# Side-chain changes in a minibinder against a YdhG-like protein

The target was a bacterial YdhG-like domain-containing protein.

Target sequence: MNASEHIDQLIADTSDWRGKTLANLRKSILGADKEITEEWKWMGSPVWSRDGIIAVGNAHKDKVKLTFSHGASLPDPENLFNNGLNGKVWRAIDLFEGDEIDERAFQNLIRAAVEYNQAKAKKRKAPASSRAKAAKSKDA

Starting binder sequence: SEERFIRELLFLLRFLAQQSDYGRAIRRLIRRIENEGLSPEEVAKVLEDFKAENPNADDEFFDADERFKRFLRQ

Modelled complex:
């Protein structure tokens, strides 16, 4: 079963508002950029990637969470992030039952994450001695 | 497959440790799993201990615990 089929099954198995929310987020993410790919990682989470991880989706007990692995580095003019705000690395969008998200603002955030990954990829092609490097194993 | 599942668990834990209020405890858990070469059943036990000591830890931690239980039942 490929990653997209796993995500289909997760959404089908999540037969309440959280599954519908995941399906809507997935549609918006894939609609923001045609080259975004789907992965199935971290013991059963949807992962959306282009030149690195963009975001990870989870249906928790009482919320749906979309985590942006480099969210602290992204412009968020519409203040979509509401979790992780005191951290230096990731941010998340927690959505509760009845919450809606401005699709235009959301897709702009997704595109900002793609641009961040692309800028980071260009730095990796530069000679290693020319950039500061933090040893981080989390950015699979 | 068991090694892959534990590796992905460790990856998630490292991600959380970066800015979780529970970062110190999570890093200690990571070192224990890696340095002691814990079996899947032993990993499940240390996750239960962590959950009991840290009932307000990250949502991702509690989901990982639940997923590990499902894995072990297979």
């Amino acid at each position: 079963m490929n990653a997209s089929e796993h995500i289909d099954q997760l959404i089908a198995d999540t037969s309440d508002w959280r599954g519908k929310t995941l399906a809507n987020l997935r549609k918006s993410i894939l609609g923001a950029d045609k080259e975004i790919t789907e992965e199935w990682k971290w013991m059963g989470s949807p992962v959306w990637s282009r030149d690195g991880i963009i975001a990870v989706g989870n249906a928790h007990k009482d919320k749906v969470k979309l985590t942006f692995s480099h969210g602290a580095s992204l412009p968020d003019p519409e203040n979509l992030f509401n979790n992780g705000l005191n951290g230096k690395v990731w941010r998340a969008i927690d959505l509760f039952e009845g919450d809606e998200i401005d699709e235009r603002a959301f897709q702009n955030l997704i595109r900002a994450a793609v641009e961040y990954n692309q800028a980071k990829a260009k730095k990796r092609k530069a000679p290693a001695s020319s950039r500061a490097k933090a040893a981080k194993s989390k950015d699979a | 497959s068991e090694e892959r599942f534990i590796r992905e668990l460790l990856f998630l834990l490292r991600f959380l440790a970066q800015q979780s209020d529970y970062g110190r405890a999570i890093r200690r858990l990571i070192r224990r799993i890696e340095n002691e070469g814990l079996s899947p059943e032993e990993v499940a036990k240390v996750l239960e201990d962590f959950k009991a000591e840290n009932p307000n830890a990250d949502d991702e931690f509690f989901d990982a615990d639940e997923r590990f239980k499902r894995f072990l039942r297979q």

All structures and effects described here were predicted by computation, not measured, and real binding may differ.

## Binder helix 1 and target W42

In the E8->T, F50->V variant of step 1, the binder's predicted hold on the target was much weaker. E8, on helix 1, had packed against target W42 and hydrogen-bonded to the backbone of W42 and M43, which threonine may be too short to reach. F50, on helix 3, had no lasting target contact. The variant could not be placed reliably.

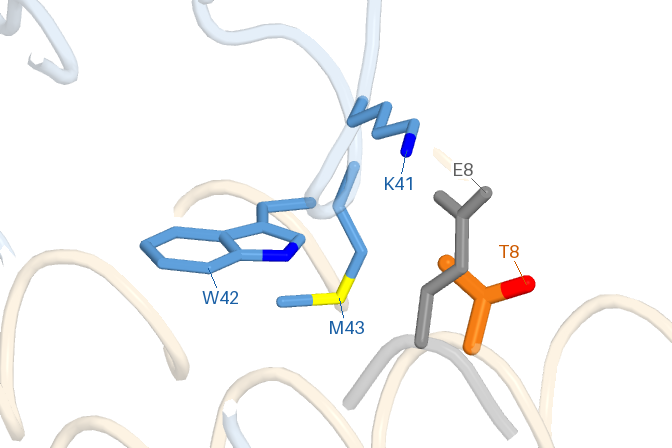
E8->T laid onto the earlier pose near target W42 and M43, with the old side chain gray, the new one orange and target residues blue. Only one of the repeated predictions is pictured each time, with dashes for its possible hydrogen bonds; only those that persist from model to model count as bonds in the text.

Following F15->Y and D59->G in step 2, the modelled complex showed impaired binding. Binder F15 had rested against target W42, T67, S69 and W90, while D59, on helix 4, only grazed target K63. The new pose was uncertain, but burying a hydroxyl or loosening the helix with glycine could each be costly.

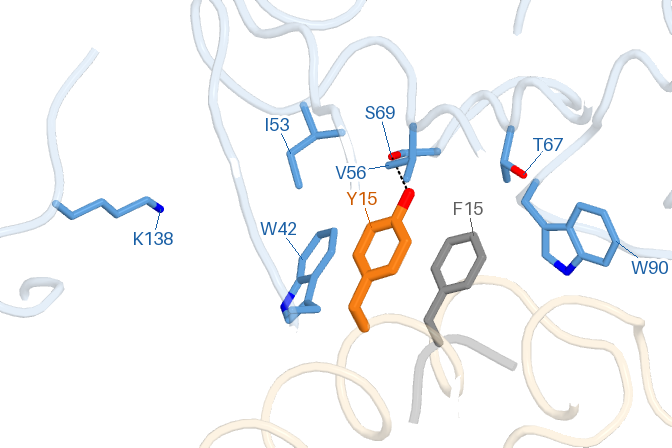
F15->Y with target W42, T67, S69 and W90.

Step 3 placed L9->I and F11->Y on helix 1, and predicted binding fell below that of the parent sequence, the best design so far. L9 had packed on target M43 and F11 on target W42. With no dependable pose, the contacts could not explain why such conservative changes hurt.

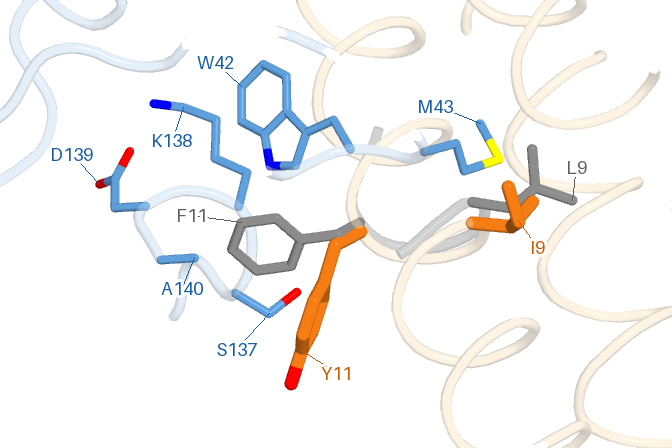
F11->Y and L9->I laid onto the earlier pose near target W42 and M43.

## Binder helix 4 and the neighboring contacts

In the L12->N, E60->S variant of step 4, predicted recognition of the target was far poorer, and no clear binding mode emerged. Binder L12 had lain against target W42, and E60, on helix 4, had formed a salt bridge with target K65. Asparagine presumably suits an indole surface poorly, and serine lacks glutamate's charge and reach.

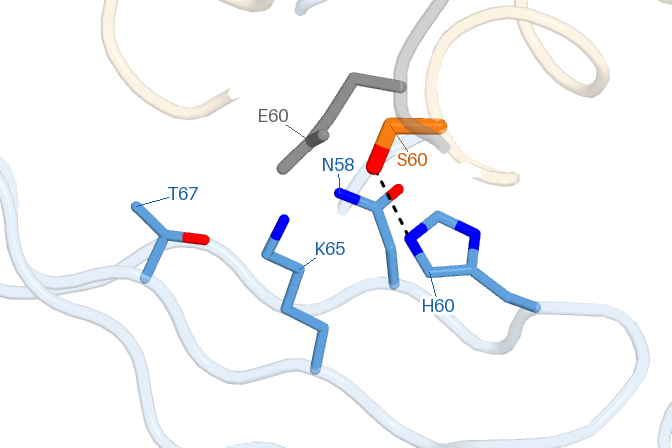
E60->S with target N58, H60, K65 and T67.

The Q18->L and E60->L changes of step 5 compromised predicted affinity. Q18, at the end of helix 1, had touched target V89. The variant's position was unresolved, but leucine cannot pair with target K65, again suggesting a role for the acid at binder position 60.

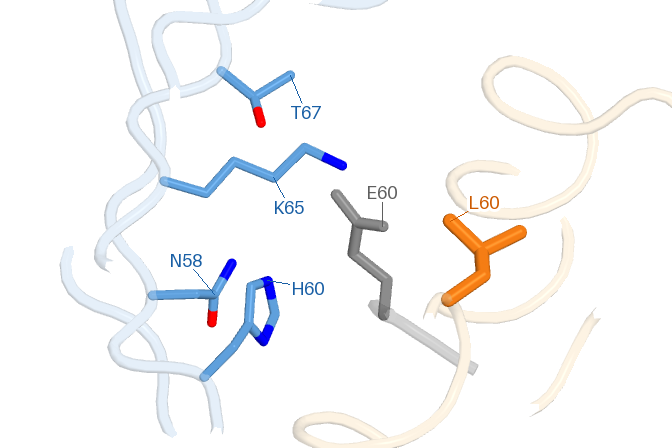
E60->L laid onto the earlier pose near target H60, K65 and T67.

In the F11->E, Q19->S variant of step 6, the computed hold on the target was essentially unchanged. E11 barely reached target W42. In the binder's loop, Q19 had packed on target G87, V89 and W90 and hydrogen-bonded to the backbone from K88 to W90, whereas S19 touched only V89. The binder shifted, and new contacts, including a salt bridge from its D59 to target K65, may have compensated. The parent sequence was kept.

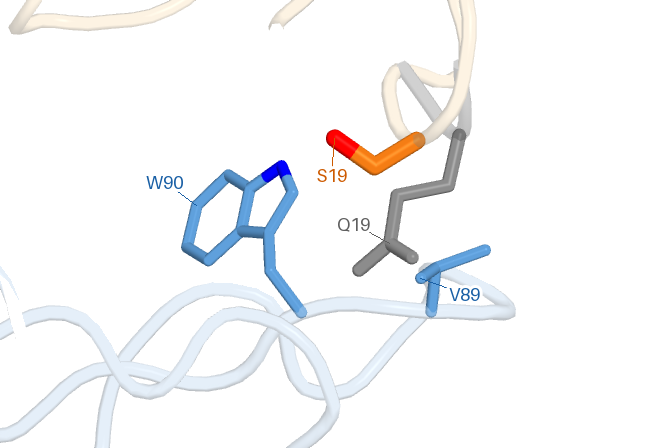
Q19->S near target V89 and W90, with the old binder laid onto the new pose.

Following L9->M and R67->K in step 7, the complex showed impaired predicted binding and an ill-defined pose. Like L9, binder R67 on helix 4 had packed on target M43, and it had also hydrogen-bonded to target S45, N58 and the W42 backbone. Lysine keeps the charge but probably cannot reproduce the guanidinium group's spread of bonds.

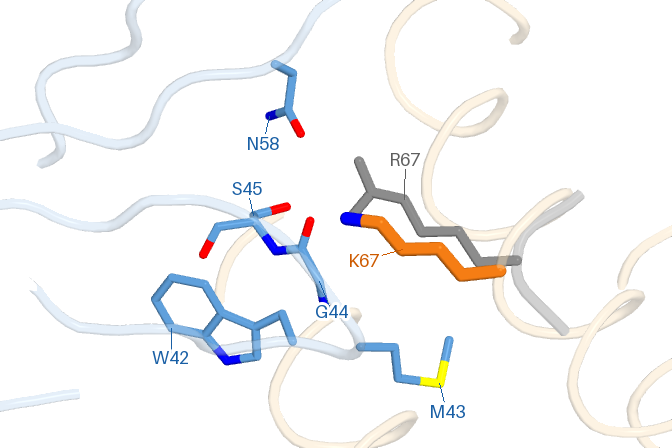
R67->K with target W42, M43, S45 and N58.

Step 8 put D63->E and A64->R on helix 4, and predicted binding dropped sharply. D63 had packed against and hydrogen-bonded to target H60, and A64 had just brushed target M43. Longer side chains may have crowded this face, although no trustworthy pose was available to confirm it.

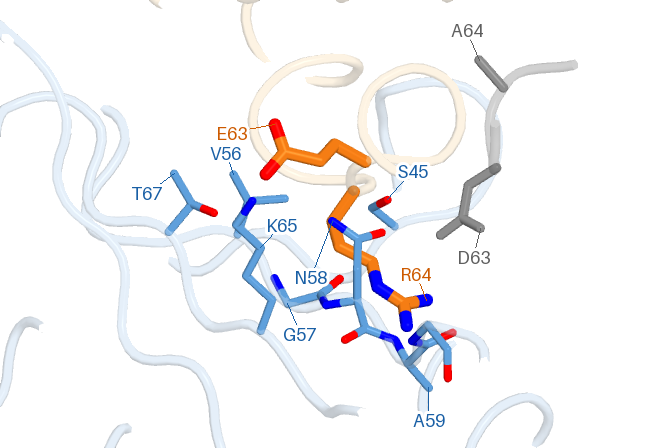
A64->R and D63->E laid onto the earlier pose near target S45, N58 and H60.

## Around target T67 and H60

In the F15->L, E60->S variant of step 9, modelled recognition was far poorer, with no settled placement. The binder gave up both its aromatic ring between target W42 and W90 and its salt bridge to target K65, so the cost could not be divided between them.

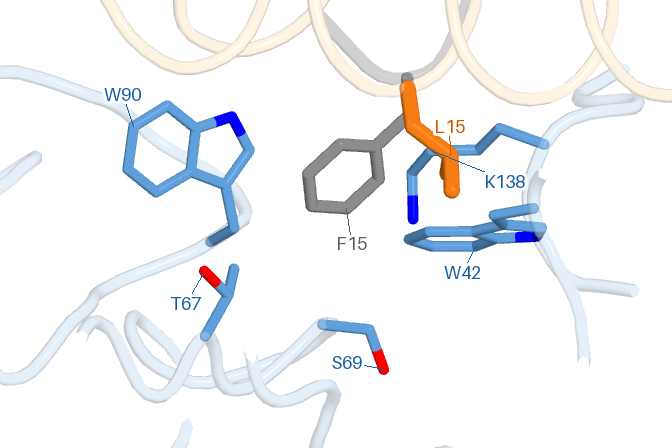
F15->L laid onto the earlier pose near target W42, T67 and W90.

The Q19->T and D63->P changes of step 10 greatly boosted predicted affinity, and the variant became the parent sequence. In place of Q19's bonds to the target's K88 to W90 backbone, T19 packed on target T67 and W90 and made a backbone hydrogen bond to K65. P63 gave up the aspartate's hydrogen bond but packed on target N58 and H60.

The binder also moved: F15 left target W90 and reached V56, D58 paired with target K61, and D59 made a backbone hydrogen bond to target H60. Compact side chains may have let it settle against the target's strands, though neither change was tested alone.

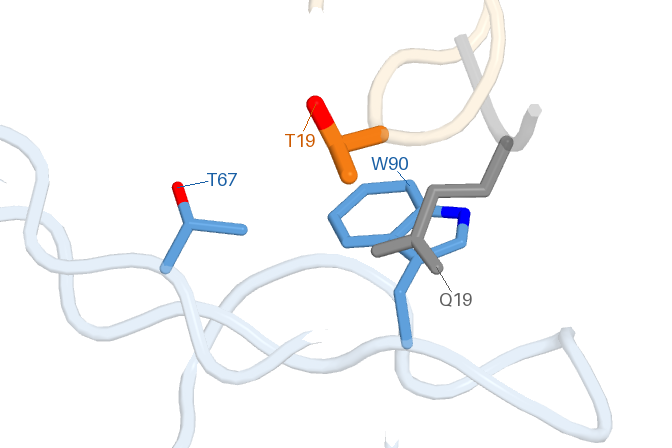
Q19->T near target T67 and W90, with the old binder laid onto the new pose.

In the Q18->D, E60->H variant of step 11, the predicted hold was much weaker and the pose unreliable. Binder Q18 had made a backbone hydrogen bond to target W90. E60 had bridged target K63 and K65, despite the like charge of target D94 nearby, and a largely neutral histidine would probably lose both pairings.

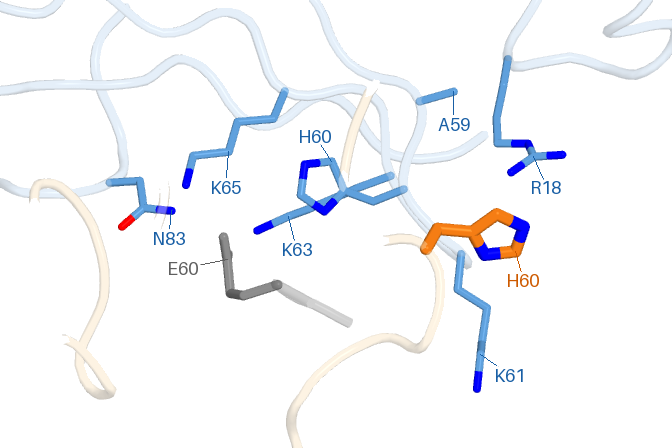
E60->H laid onto the earlier pose near target H60, K63 and K65.

Following F11->T and P63->L in step 12, the complex showed severely impaired predicted binding. Binder T11 exchanged ring packing on target W42 for a backbone hydrogen bond, while L63 still packed on target N58 and H60. Binder E60 lost its salt bridge to target K63, which may have contributed, but the contacts only partly explained so large a drop.

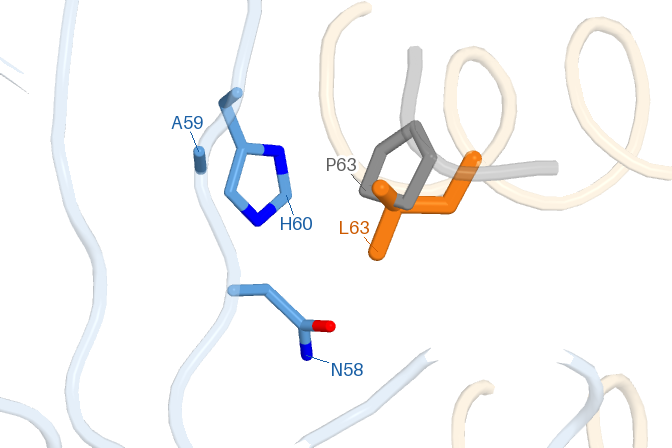
P63->L with target N58, A59 and H60.

Step 13 brought F5->P and P63->I to the binder, and predicted binding stayed level. Position 5, on helix 1, lost its contact with target M43, which binder L9 and R67 picked up. I63 retained packing on target N58 and H60, suggesting that proline was not essential. Binder F11 came off target W42 without an evident penalty, and the parent sequence was retained.

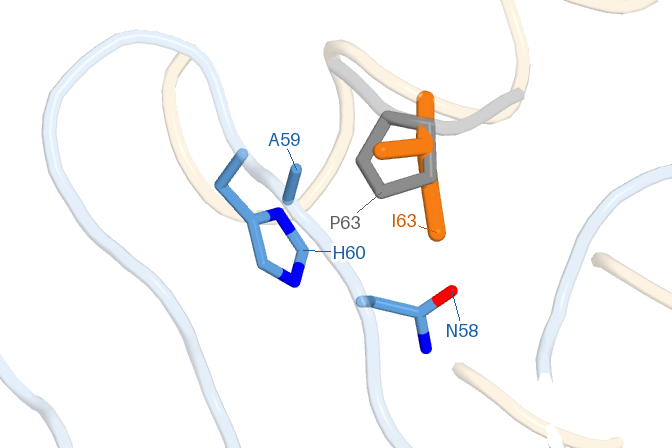
P63->I with target N58, A59 and H60.

## The W90, W42 and H60 surfaces of the target

In the Q18->M, R70->K variant of step 14, predicted recognition was intact but no better, and the changes were not kept. Binder M18 only skimmed target W90, losing the backbone hydrogen bond, and K70 lost the arginine's faint contact with target M43. Both positions appeared peripheral.

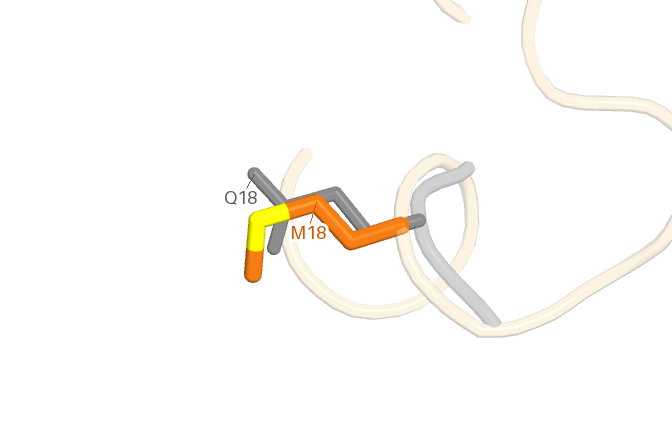
Q18->M, with no target residue close enough to be drawn.

The F11->E and T19->S changes of step 15 severely compromised predicted affinity. Binder E11 hardly met target W42, and S19 kept target W90 but lost T67 and the bond to K65. Helix 4 also shed contacts with target H60 and K61. The same residues had been tolerated in step 6, so the newer pose may have depended more on threonine's methyl group or the ring at position 11.

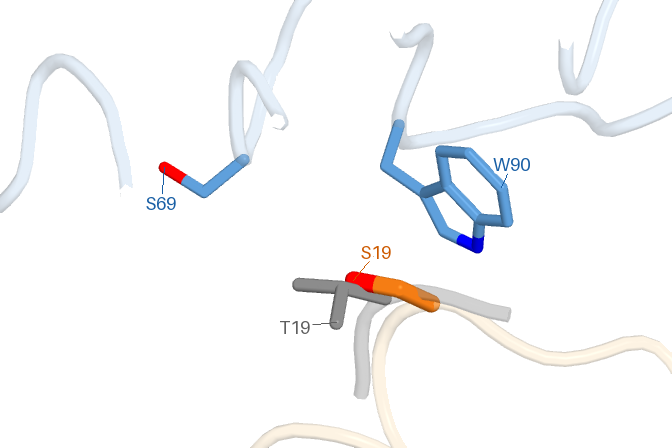
T19->S near target S69 and W90, with the old binder laid onto the new pose.

In the F15->L, F62->Q variant of step 16, the computed hold was weaker. Binder L15 kept the phenylalanine's contacts with target W42, V56 and T67 and added W90. On helix 4, however, F62 had packed on target H60 and K61, which Q62 scarcely touched. Loss of that ring was a plausible cause, though binder T19 also left target T67.

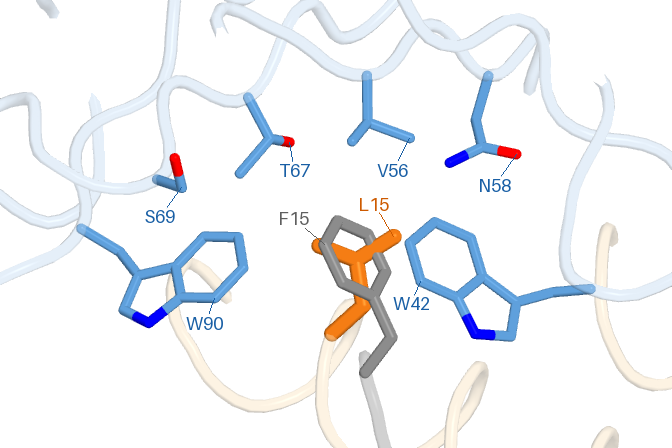
F15->L with target W42, V56, T67 and W90.

Following F11->Y and R67->F in step 17, the complex showed greatly impaired predicted binding, and the binder could not be positioned with confidence. Its F11 had packed on target W42, and its R67 had hydrogen-bonded to target S45, N58 and the backbone of W42 and G44. A phenyl ring offers no donors, so it probably left this polar site unsatisfied.

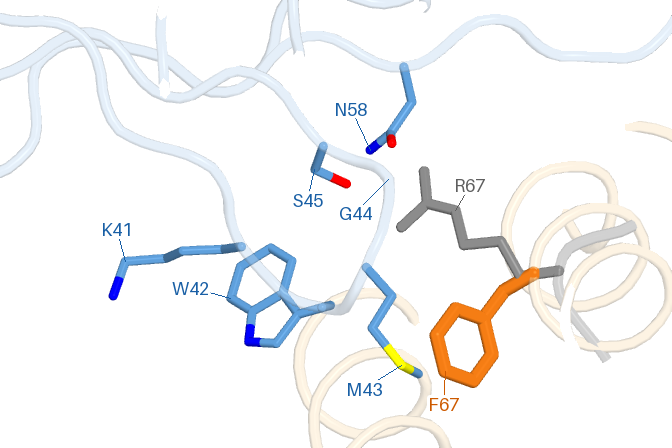
R67->F laid onto the earlier pose near target W42, G44, S45 and N58.

Step 18 made T19->Q and D49->Q on the binder, and predicted binding fell steeply. Q19 still packed on target T67 and W90 and hydrogen-bonded to T67, but the backbone bond to K65 was gone. Position 49, on helix 3, had no stable target contact in either form. This pointed to threonine fitting this pose better, although an effect of position 49 on the fold could not be excluded.

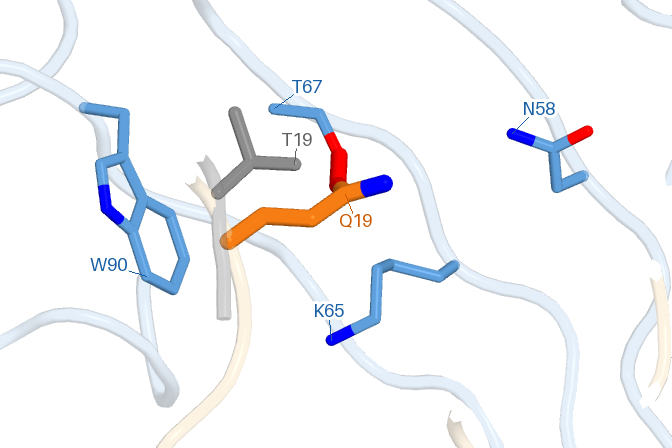
T19->Q with target K65, T67 and W90.

In the L12->F, F62->W variant of step 19, predicted recognition was better, and both changes were kept. Binder F12 retained target W42 and also reached N58, while W62 extended the packing on target H60 and K61 to A59. The larger rings probably covered more surface, outweighing the lost salt bridge between binder D58 and target K61.

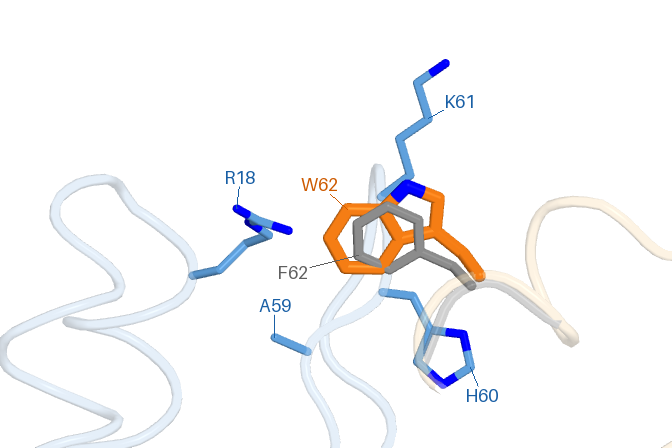
F62->W with target A59, H60 and K61.

## The complete interface

The step 19 variant was the best overall. It carried L12->F, Q19->T, F62->W and D63->P, had a confidently modelled interface, and was predicted to bind far better than the starting design.

Final binder sequence: SEERFIRELLFFLRFLAQTSDYGRAIRRLIRRIENEGLSPEEVAKVLEDFKAENPNADDEFWPADERFKRFLRQ

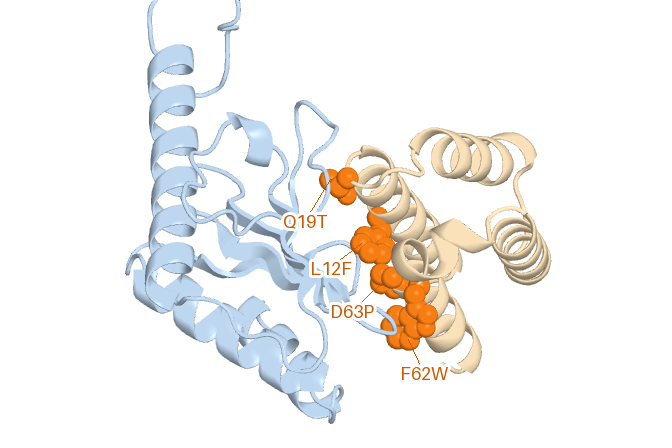
The final complex, with the target pale blue, the binder pale orange and side chains that differ from the start as orange spheres.

The predictions favored a largely aromatic helix 1 face against target W42, formed by binder E8, F11, F12 and F15, with F15 also covering target V56 and T67. In the final pose they favored threonine at binder position 19, against target T67 and W90. On helix 4, they favored acids at 59 and 60 for target K63 and K65, a large aromatic at 62 over target A59 to K61, proline or isoleucine at 63 beside target H60, and arginine at 67 for target S45, N58 and the nearby backbone.

Because every step paired changes, the substitutions to avoid were inferred. Predicted binding fell whenever binder E60, F15 or R67 was replaced, when position 12 or 62 became polar, and when T19 gave way to serine or glutamine.